The surface of the target that the binder covers is a band of aromatic and aliphatic side chains, with acidic and basic groups around it. The target is a DUF2634 domain-containing protein from Ruminiclostridium, and the sequence used here may be just one domain of it. The binder is a 68-residue miniprotein that meets this surface mainly with its second and third helices, helped by a short strand between them. The structures, and the binding outcomes derived from them, were computed and not measured, so whether any of these designs really binds is unknown.

Target sequence: MEIEDFVLDDHYYETEAEGVLVKIHKDSMNQNTVAYANKILDLYFYKKPEIIEYILNYCVLDFYEGNYNRDEILERLKEADIEIVNDRWGCLSWKKHDLDEHIIQVEFNDEMQLSYVSIES

Starting binder: MEMTVEELIAELERRLAETDDPYAIFNIQQSLERLRAVEAAQGGSVRVELDVESNRVNSDQVQELLRQ

A model of the two together, with the target as the first chain:
């Protein structure tokens, strides 16, 4: 992704890369946050099985296993959006999953270390 | 609302006892886990902002405190 690929929409500079919506907070947008976003996108695809397992273990199974089996949950979860807060951390958000109306979020820091899962209404 | 980490842990434990909404319970438990990590790293007297509506601690503050 190049800085020119991003289009400002409200509070975020947004682009789609490799089927993933990538958002950078407008107040943090610069060449360094674009470089960080590229690194995070690569790590996201590289670590995706671990990320999905983390989310399943922390909340998704407890909330959705009564309605769906594991394979159905994985199919319905779909792709995350990547939100870059600055050049040091951000979050993954599943907003358009087919499980329910809630938003599932997890924070990441350096090297895509995950730490804080939340379920938003 | 800004309070010490020690005070926020006590407040969130109180709210956890008062709610039966499983999504609120989950989010409070996640906030408690983060606050206990900050307490271990920085001590219980450090001040952090809580969003009263969501029971979420301020992520910018926590991310910075855990990097130190």
């Amino acid at each position: 992704m190049e800085i020119e690929d991003f289009v400002l929409d409200d509070h975020y500079y947004e682009t789609e890369a490799e089927g993933v919506l990538v958002k950078i907070h407008k107040d943090s947008m610069n060449q360094n946050t674009v470089a960080y976003a590229n690194k995070i996108l690569d790590l996201y695809f590289y670590k995706k099985p671990e990320i999905i397992e983390y989310i399943l273990n922390y909340c998704v199974l407890d909330f959705y296993e009564g309605n769906y089996n594991r394979d159905e949950i994985l199919e319905r979860l779909k792709e995350a959006d990547i939100e870059i807060v600055n050049d040091r951390w951000g979050c993954l958000s599943w907003k358009k999953h087919d499980l329910d109306e809630h938003i599932i979020q997890v924070e990441f820091n350096d090297e895509m270390q995950l730490s804080y899962v939340s379920i938003e209404s | 609302m800004e309070m010490t980490v020690e005070e926020l842990i006590a407040e969130l434990e109180r709210r956890l006892a008062e709610t039966d909404d499983p999504y609120a319970i989950f989010n409070i438990q996640q906030s408690l886990e983060r606050l206990r990590a900050v307490e271990a790293a920085q001590g219980g007297s450090v001040r952090v902002e809580l969003d009263v509506e969501s029971n979420r601690v301020n992520s910018d503050q926590v991310q910075e405190l855990l990097r130190q």

In the starting model, Tyr23 and Phe26 on binder helix 2 lay against target residues Phe63 and Ile119, with Phe26 also reaching Tyr58, Cys59, Val117 and Ser118. Binder residues Arg34 and Arg56 paired with the target's Glu107, and Arg56 also with Glu120. On helix 3, Ser59, Asp60 and Gln63 gathered around the target's Trp89, while Glu64 paired with Arg88. This was the first working design.

The first round combined Y23L, Q30L, R56F and Q63E. With these mutations, the predicted affinity of the binder for the target fell steeply, and the working design stayed as it was. Tyr23 had touched Phe63, His102 and Ile119, Gln30 had lain on Tyr58 and Tyr116, and Gln63 had hydrogen-bonded to Glu107. The model settled on no reliable placement for the variant. One likely factor was charge: R56F removed a positive group that had faced two target acids.

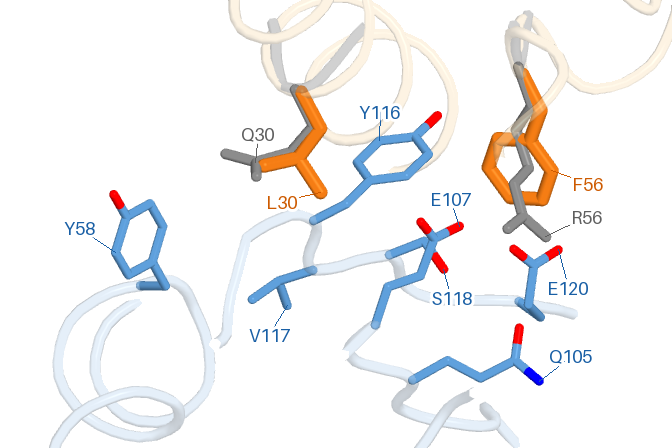
Close-up of R56F and Q30L, with the variant laid onto the earlier pose, near target residues Tyr58, Glu107, Tyr116 and Glu120 (old side chains gray, new ones orange, target blue). These views use one predicted model apiece and draw its polar contacts as dashes; some don't hold up in repeat predictions, and the text doesn't count them.

The next round tested Y23D with R67V, both on helices facing the target. Mutant Y23D/R67V; target binding was predicted to be strongly diminished, and neither mutation was kept. Tyr23 had sat among Phe63, His102 and Ile119, and Arg67 had lain against the target's Arg88. No dependable pose came out for the pair. Asp23 probably suited its spot badly, since it would bring a charge to a largely nonpolar patch.

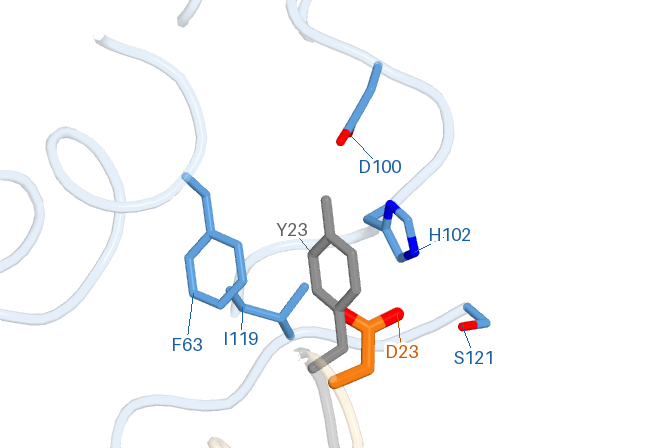
Close-up of Y23D, with the variant laid onto the earlier pose, beside target residues Phe63, His102 and Ile119.

S31L was tried alone, in the middle of helix 2. In the event of S31L, affinity for the target would probably decrease, and by a large margin, so Ser31 remained. It had hydrogen-bonded to the target's Tyr116. Leucine's side chain cannot form such a bond and is bulkier, which may be why the model no longer gave a trustworthy complex.

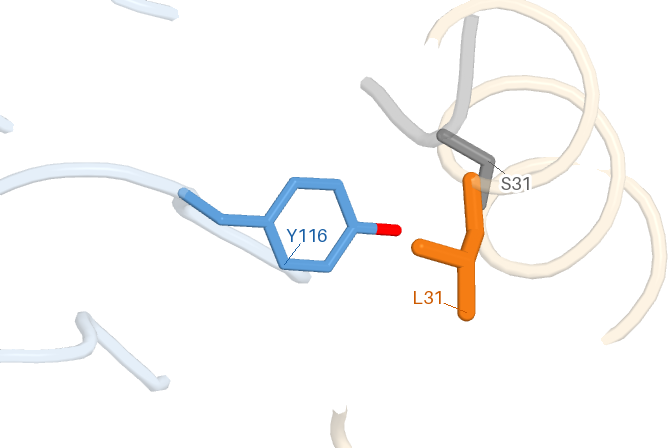
Close-up of S31L beside target residue Tyr116.

Another single mutation, D60I, changed helix 3 where it passes Trp89. With D60I, the affinity of the binder was predicted to fall, and the working design kept its aspartate. Asp60 had both touched Trp89 and hydrogen-bonded to it; with isoleucine, the binding pose became uncertain. Losing a polar, negatively charged side chain here was a plausible cause.

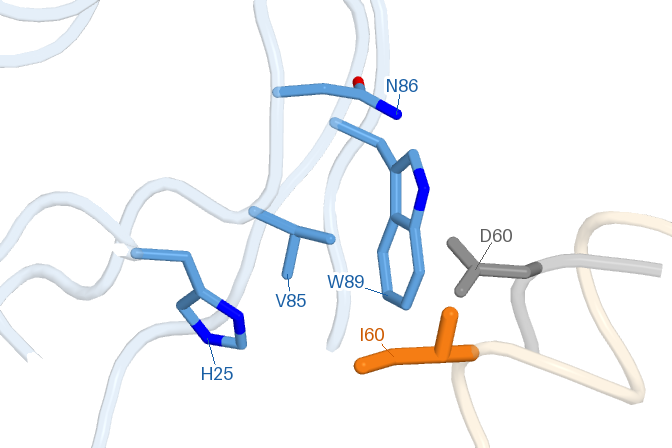
Close-up of D60I near target residues His25, Val85, Asn86 and Trp89.

A wider set followed: Q30S, S31A, D60L and Q63E. Mutant Q30S/S31A/D60L/Q63E; binding to the target was predicted to be diminished, and the set was dropped. Gln30 and Ser31 had both met Tyr116, while Asp60 and Gln63 had met Trp89. None of the replacements came with a pose that could be relied on. S31A took away the hydroxyl that had bonded to Tyr116, a possible contributor among four changes that were not tested separately.

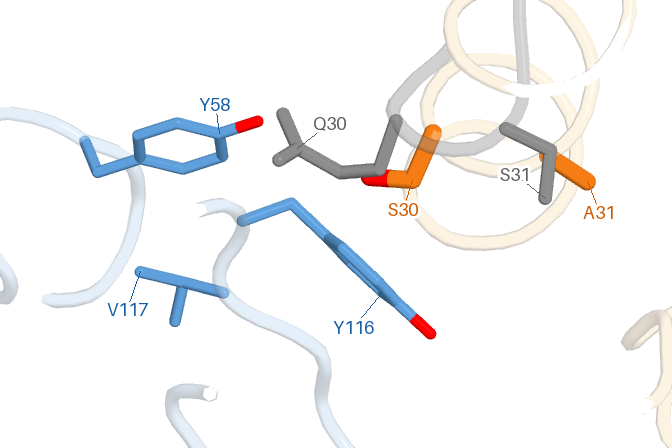
Close-up of Q30S and S31A beside target residues Tyr58, Tyr116 and Val117.

Helix 3 alone was then altered, with D60L, Q63A, E64Y and R67Y. In the event of these four mutations, affinity would probably decrease, and the working design went on unchanged. Before, Asp60 and Gln63 had contacted Trp89, Glu64 had formed a salt bridge with Arg88, and Arg67 had lain near that same arginine. The new arrangement could not be modelled with confidence. The loss of Glu64's negative charge opposite Arg88 may have mattered, though the round did not isolate it.

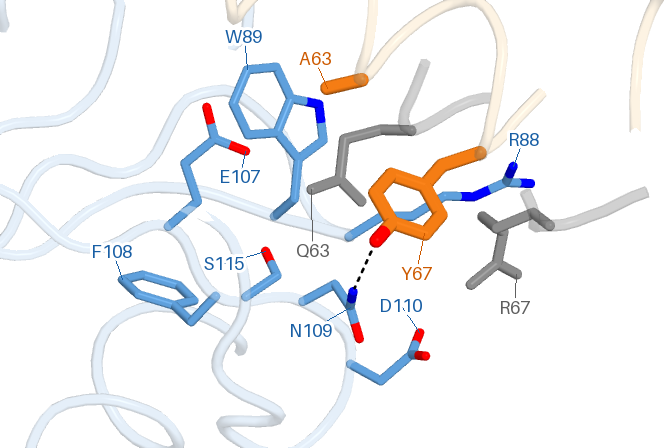
Close-up of R67Y and Q63A near target residues Arg88, Trp89, Glu107 and Asn109.

R34K, R56Y, V57I and E64A came next, spread over both helices and the strand. With this combination, the predicted affinity of the binder fell sharply, and all four mutations were discarded. Arg34 and Arg56 had paired with Glu107, Glu64 had paired with Arg88, and Val57 had only grazed Tyr116. The prediction offered no firm pose. R34K kept its positive charge, so the charges lost at 56 and 64 looked the likelier problem.

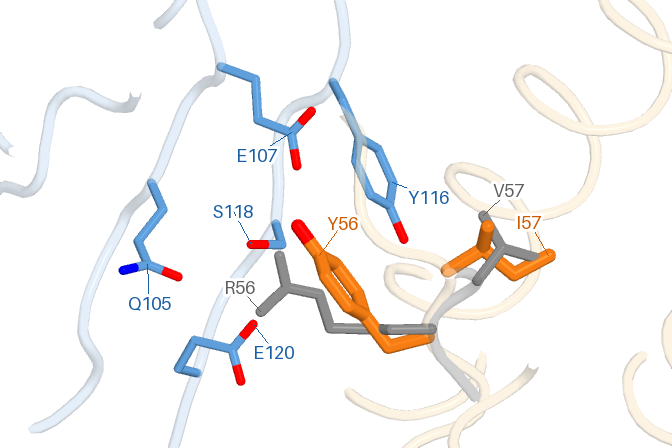
Close-up of R56Y and V57I, with the variant laid onto the earlier pose, near target residues Glu107, Tyr116, Ser118 and Glu120.

The following set was F26Y, S31N, R34A and R56E. Mutant F26Y/S31N/R34A/R56E; target binding was predicted to be much diminished, and the earlier residues stayed. Phe26 had made the broadest contact of any binder residue, Ser31 had bonded to Tyr116, and the two arginines had faced Glu107. No credible complex was recovered. R56E would set a negative charge against Glu107 and Glu120, which probably cost binding, whatever the other three did.

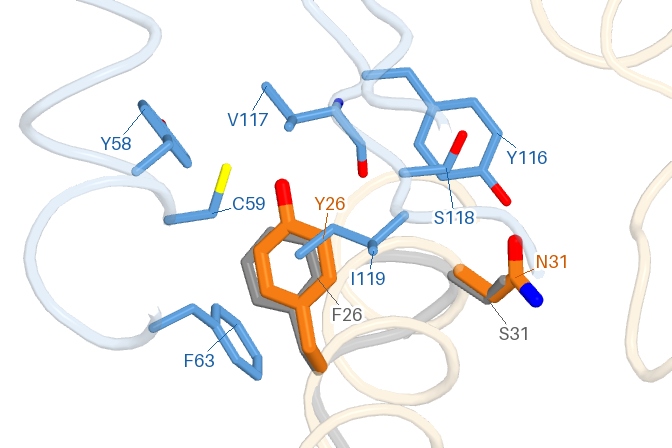
Close-up of F26Y and S31N, with the variant laid onto the earlier pose, beside target residues Tyr58, Phe63, Tyr116 and Ile119.

Y23F and Q63H were introduced together. In the event of Y23F and Q63H, affinity for the target would probably increase, and by a large margin; both were carried forward into a new working design. Phe23 touched the same Phe63, His102 and Ile119 as the tyrosine had. His63 kept its contact with Trp89 and its hydrogen bond to Glu107, and added contact with Asn109. Binder Arg34 also gained a hydrogen bond to Ser115. Phenylalanine may suit the nonpolar part of its site better than tyrosine, but the gain belongs to the pair.

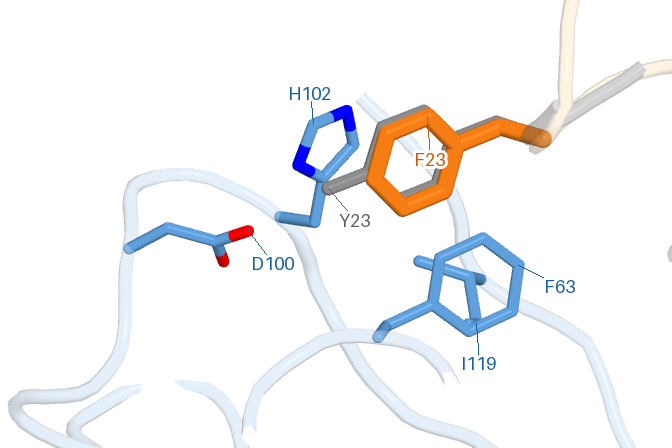
Close-up of Y23F beside target residues Phe63, Asp100, His102 and Ile119.

F23R and F26L then changed both aromatic residues on helix 2. With F23R and F26L, the affinity of the binder was predicted to fall, so both phenylalanines were retained. Arg23 gave up Phe63, His102 and Ile119 for a hydrogen bond to Ser121. Leu26 touched only Cys59, where Phe26 had reached six target residues. Val57's backbone hydrogen bond to Tyr116 vanished as well. The lost aromatic contact was the probable cause, shared between the two positions.

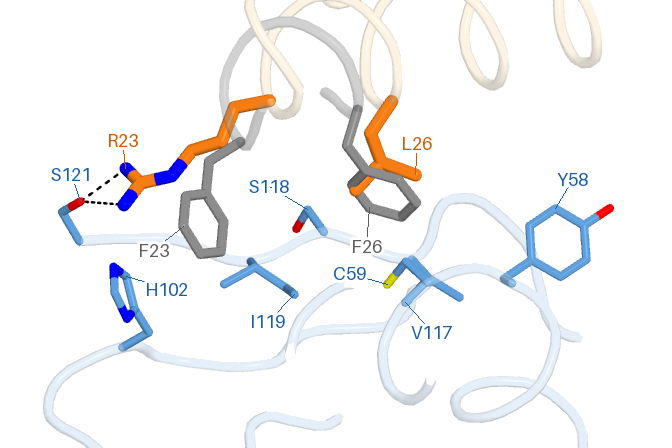
Close-up of F26L and F23R near target residues Tyr58, Cys59, His102, Ile119 and Ser121.

V48L altered a strand residue away from the interface. Mutant V48L; target binding was predicted to be enhanced, and Leu48 joined the working design. Neither valine nor leucine had a steady contact with the target, so the contacts do not explain the gain. An indirect effect through the binder's own fold is possible.

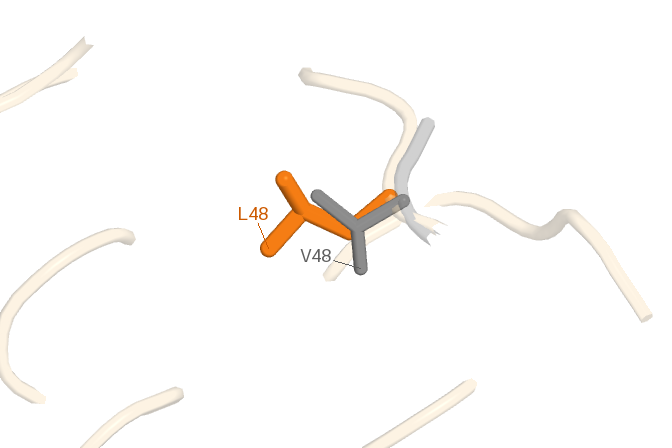
Close-up of V48L, with no target residue close enough to be drawn.

Q30E was paired with D60R. In the event of Q30E and D60R, affinity would probably decrease, and neither was kept. Glu30 actually gained contacts: it touched Tyr58 as well as Tyr116 and Val117, and hydrogen-bonded to Tyr58 and to the backbone of Val117. Asp60 had bonded to Asn86 and Trp89, whereas Arg60 merely brushed them. Reversing the charge at 60 was therefore the likelier fault, though the two were not separated.

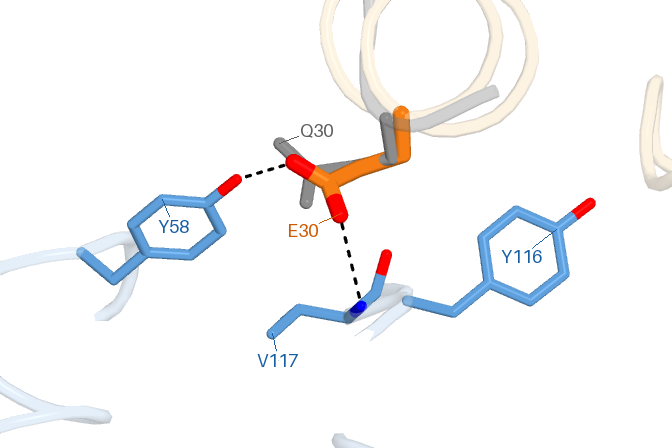
Close-up of Q30E beside target residues Tyr58, Tyr116 and Val117.

E39R and S45G lay at the end of helix 2 and in the loop after it. With E39R and S45G, the predicted affinity of the binder stayed about where it was, and the working design was not changed. Neither position had a steady target contact before or after. Small gains appeared elsewhere, with Asn27 touching Ser118 and Arg56 hydrogen-bonding to it, but they brought no clear benefit.

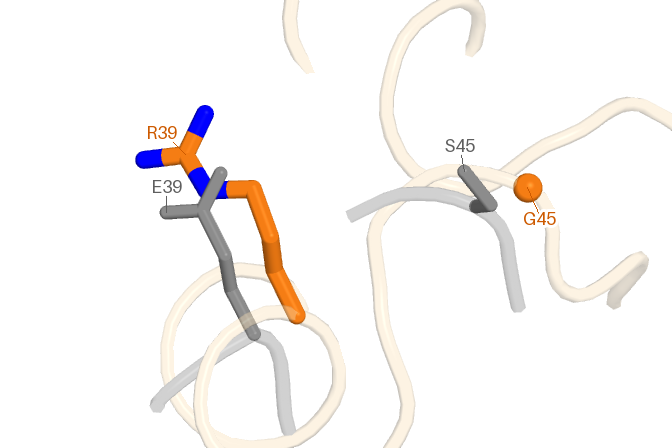
Close-up of E39R and S45G, with no target residue close enough to be drawn.

E13Q, Q30E, Q42F and S45G were combined next. Mutant E13Q/Q30E/Q42F/S45G; target binding was predicted to be enhanced, and all four were carried forward. Only position 30 met the target, where Glu30 again bonded to Tyr58 and the Val117 backbone. Asn27 and Arg56 now touched Ser118, while Arg34 lost its bond to Ser115 and Asp60 lost its firm contacts with Trp89. Glu30's added polar contacts may have helped, but the other three mutations could have contributed.

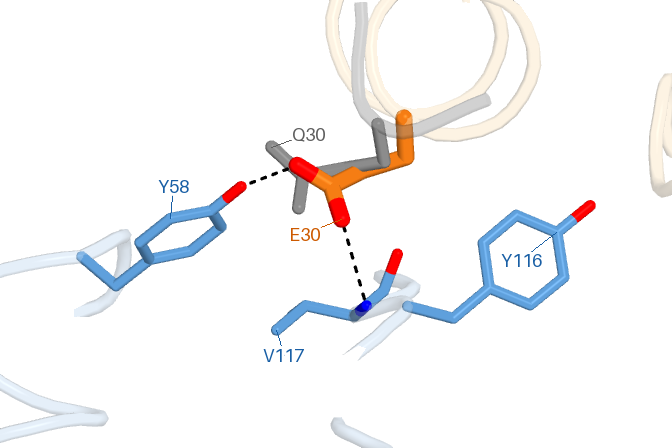
Close-up of Q30E in the four-mutation variant, beside target residues Tyr58, Tyr116 and Val117.

F23Y, E30Q, D60A and H63Q were tried as a set. In the event of these mutations, affinity would probably decrease, and the working design was left alone. Tyr23 and Gln63 kept the contacts of the residues they replaced, and Ala60 only skimmed Trp89. Gln30 lost the hydrogen bond to Tyr58, the clearest visible change and a possible part of the drop.

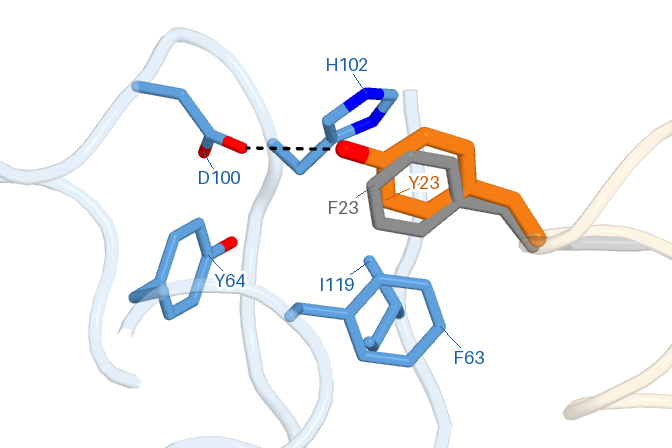
Close-up of F23Y near target residues Phe63, Tyr64, Asp100, His102 and Ile119.

N27T was tested alone on helix 2. With N27T, the affinity of the binder was predicted to fall heavily, and Asn27 was kept. Asn27 had touched Ser118 and hydrogen-bonded to the backbone of Ile119; Thr27 lay against Tyr116 instead. Phe26 next door also lost Phe63, Val117 and Ser118. Threonine's shorter side chain, without an amide, probably could not replace the asparagine's role.

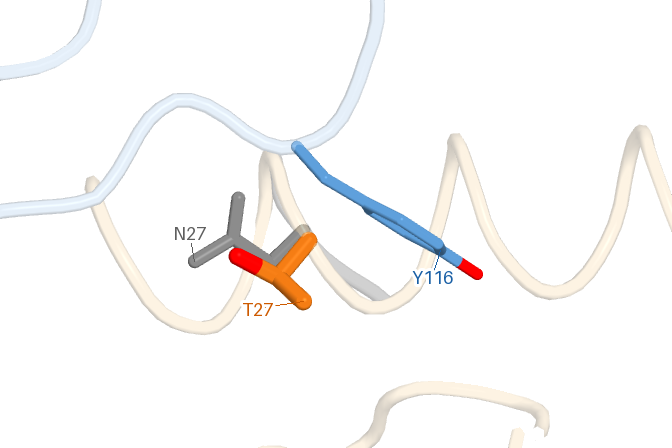
Close-up of N27T, with the old binder laid onto the new pose, beside target residue Tyr116.

The best design overall was therefore the one carrying Y23F, Q63H, V48L, E13Q, Q30E, Q42F and S45G, with a predicted affinity far above that of the starting binder.

Final binder: MEMTVEELIAELQRRLAETDDPFAIFNIQESLERLRAVEAAFGGGVRLELDVESNRVNSDQVHELLRQ

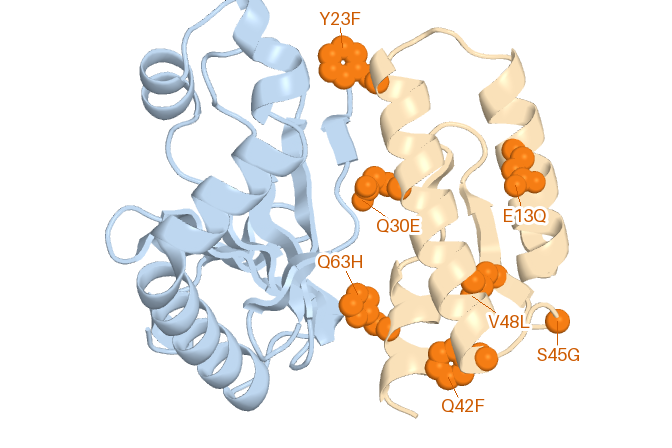
The whole final complex, with the target pale blue, the binder pale orange and the side chains that differ from the start shown as orange spheres.

For this target, the predictions favor a binder whose helix 2 carries most of the interface. Positions 23 and 26 want aromatic, largely nonpolar side chains, to lie on Phe63 and Ile119; phenylalanine served at both, and charged residues at 23 are best avoided. Position 27 wants asparagine, and position 31 a small hydroxyl-bearing serine: N27T and S31L each failed alone. Glutamate at 30 looks favorable beside Tyr58, though it was never tested by itself.

Arginine at 34 and 56 suits the acidic and polar surface around Glu107, and every set that replaced either one was predicted to do worse. On helix 3, aspartate at 60 is the safest choice, even though its contacts in the final model are slight. Histidine at 63 and glutamate at 64 fit Trp89, Glu107 and Arg88, but the evidence for them comes from combined mutations. Arg67 sits near the like-charged Arg88, and whether it helps remains open. Away from the interface, V48L shows that residues without target contacts can still shift the prediction.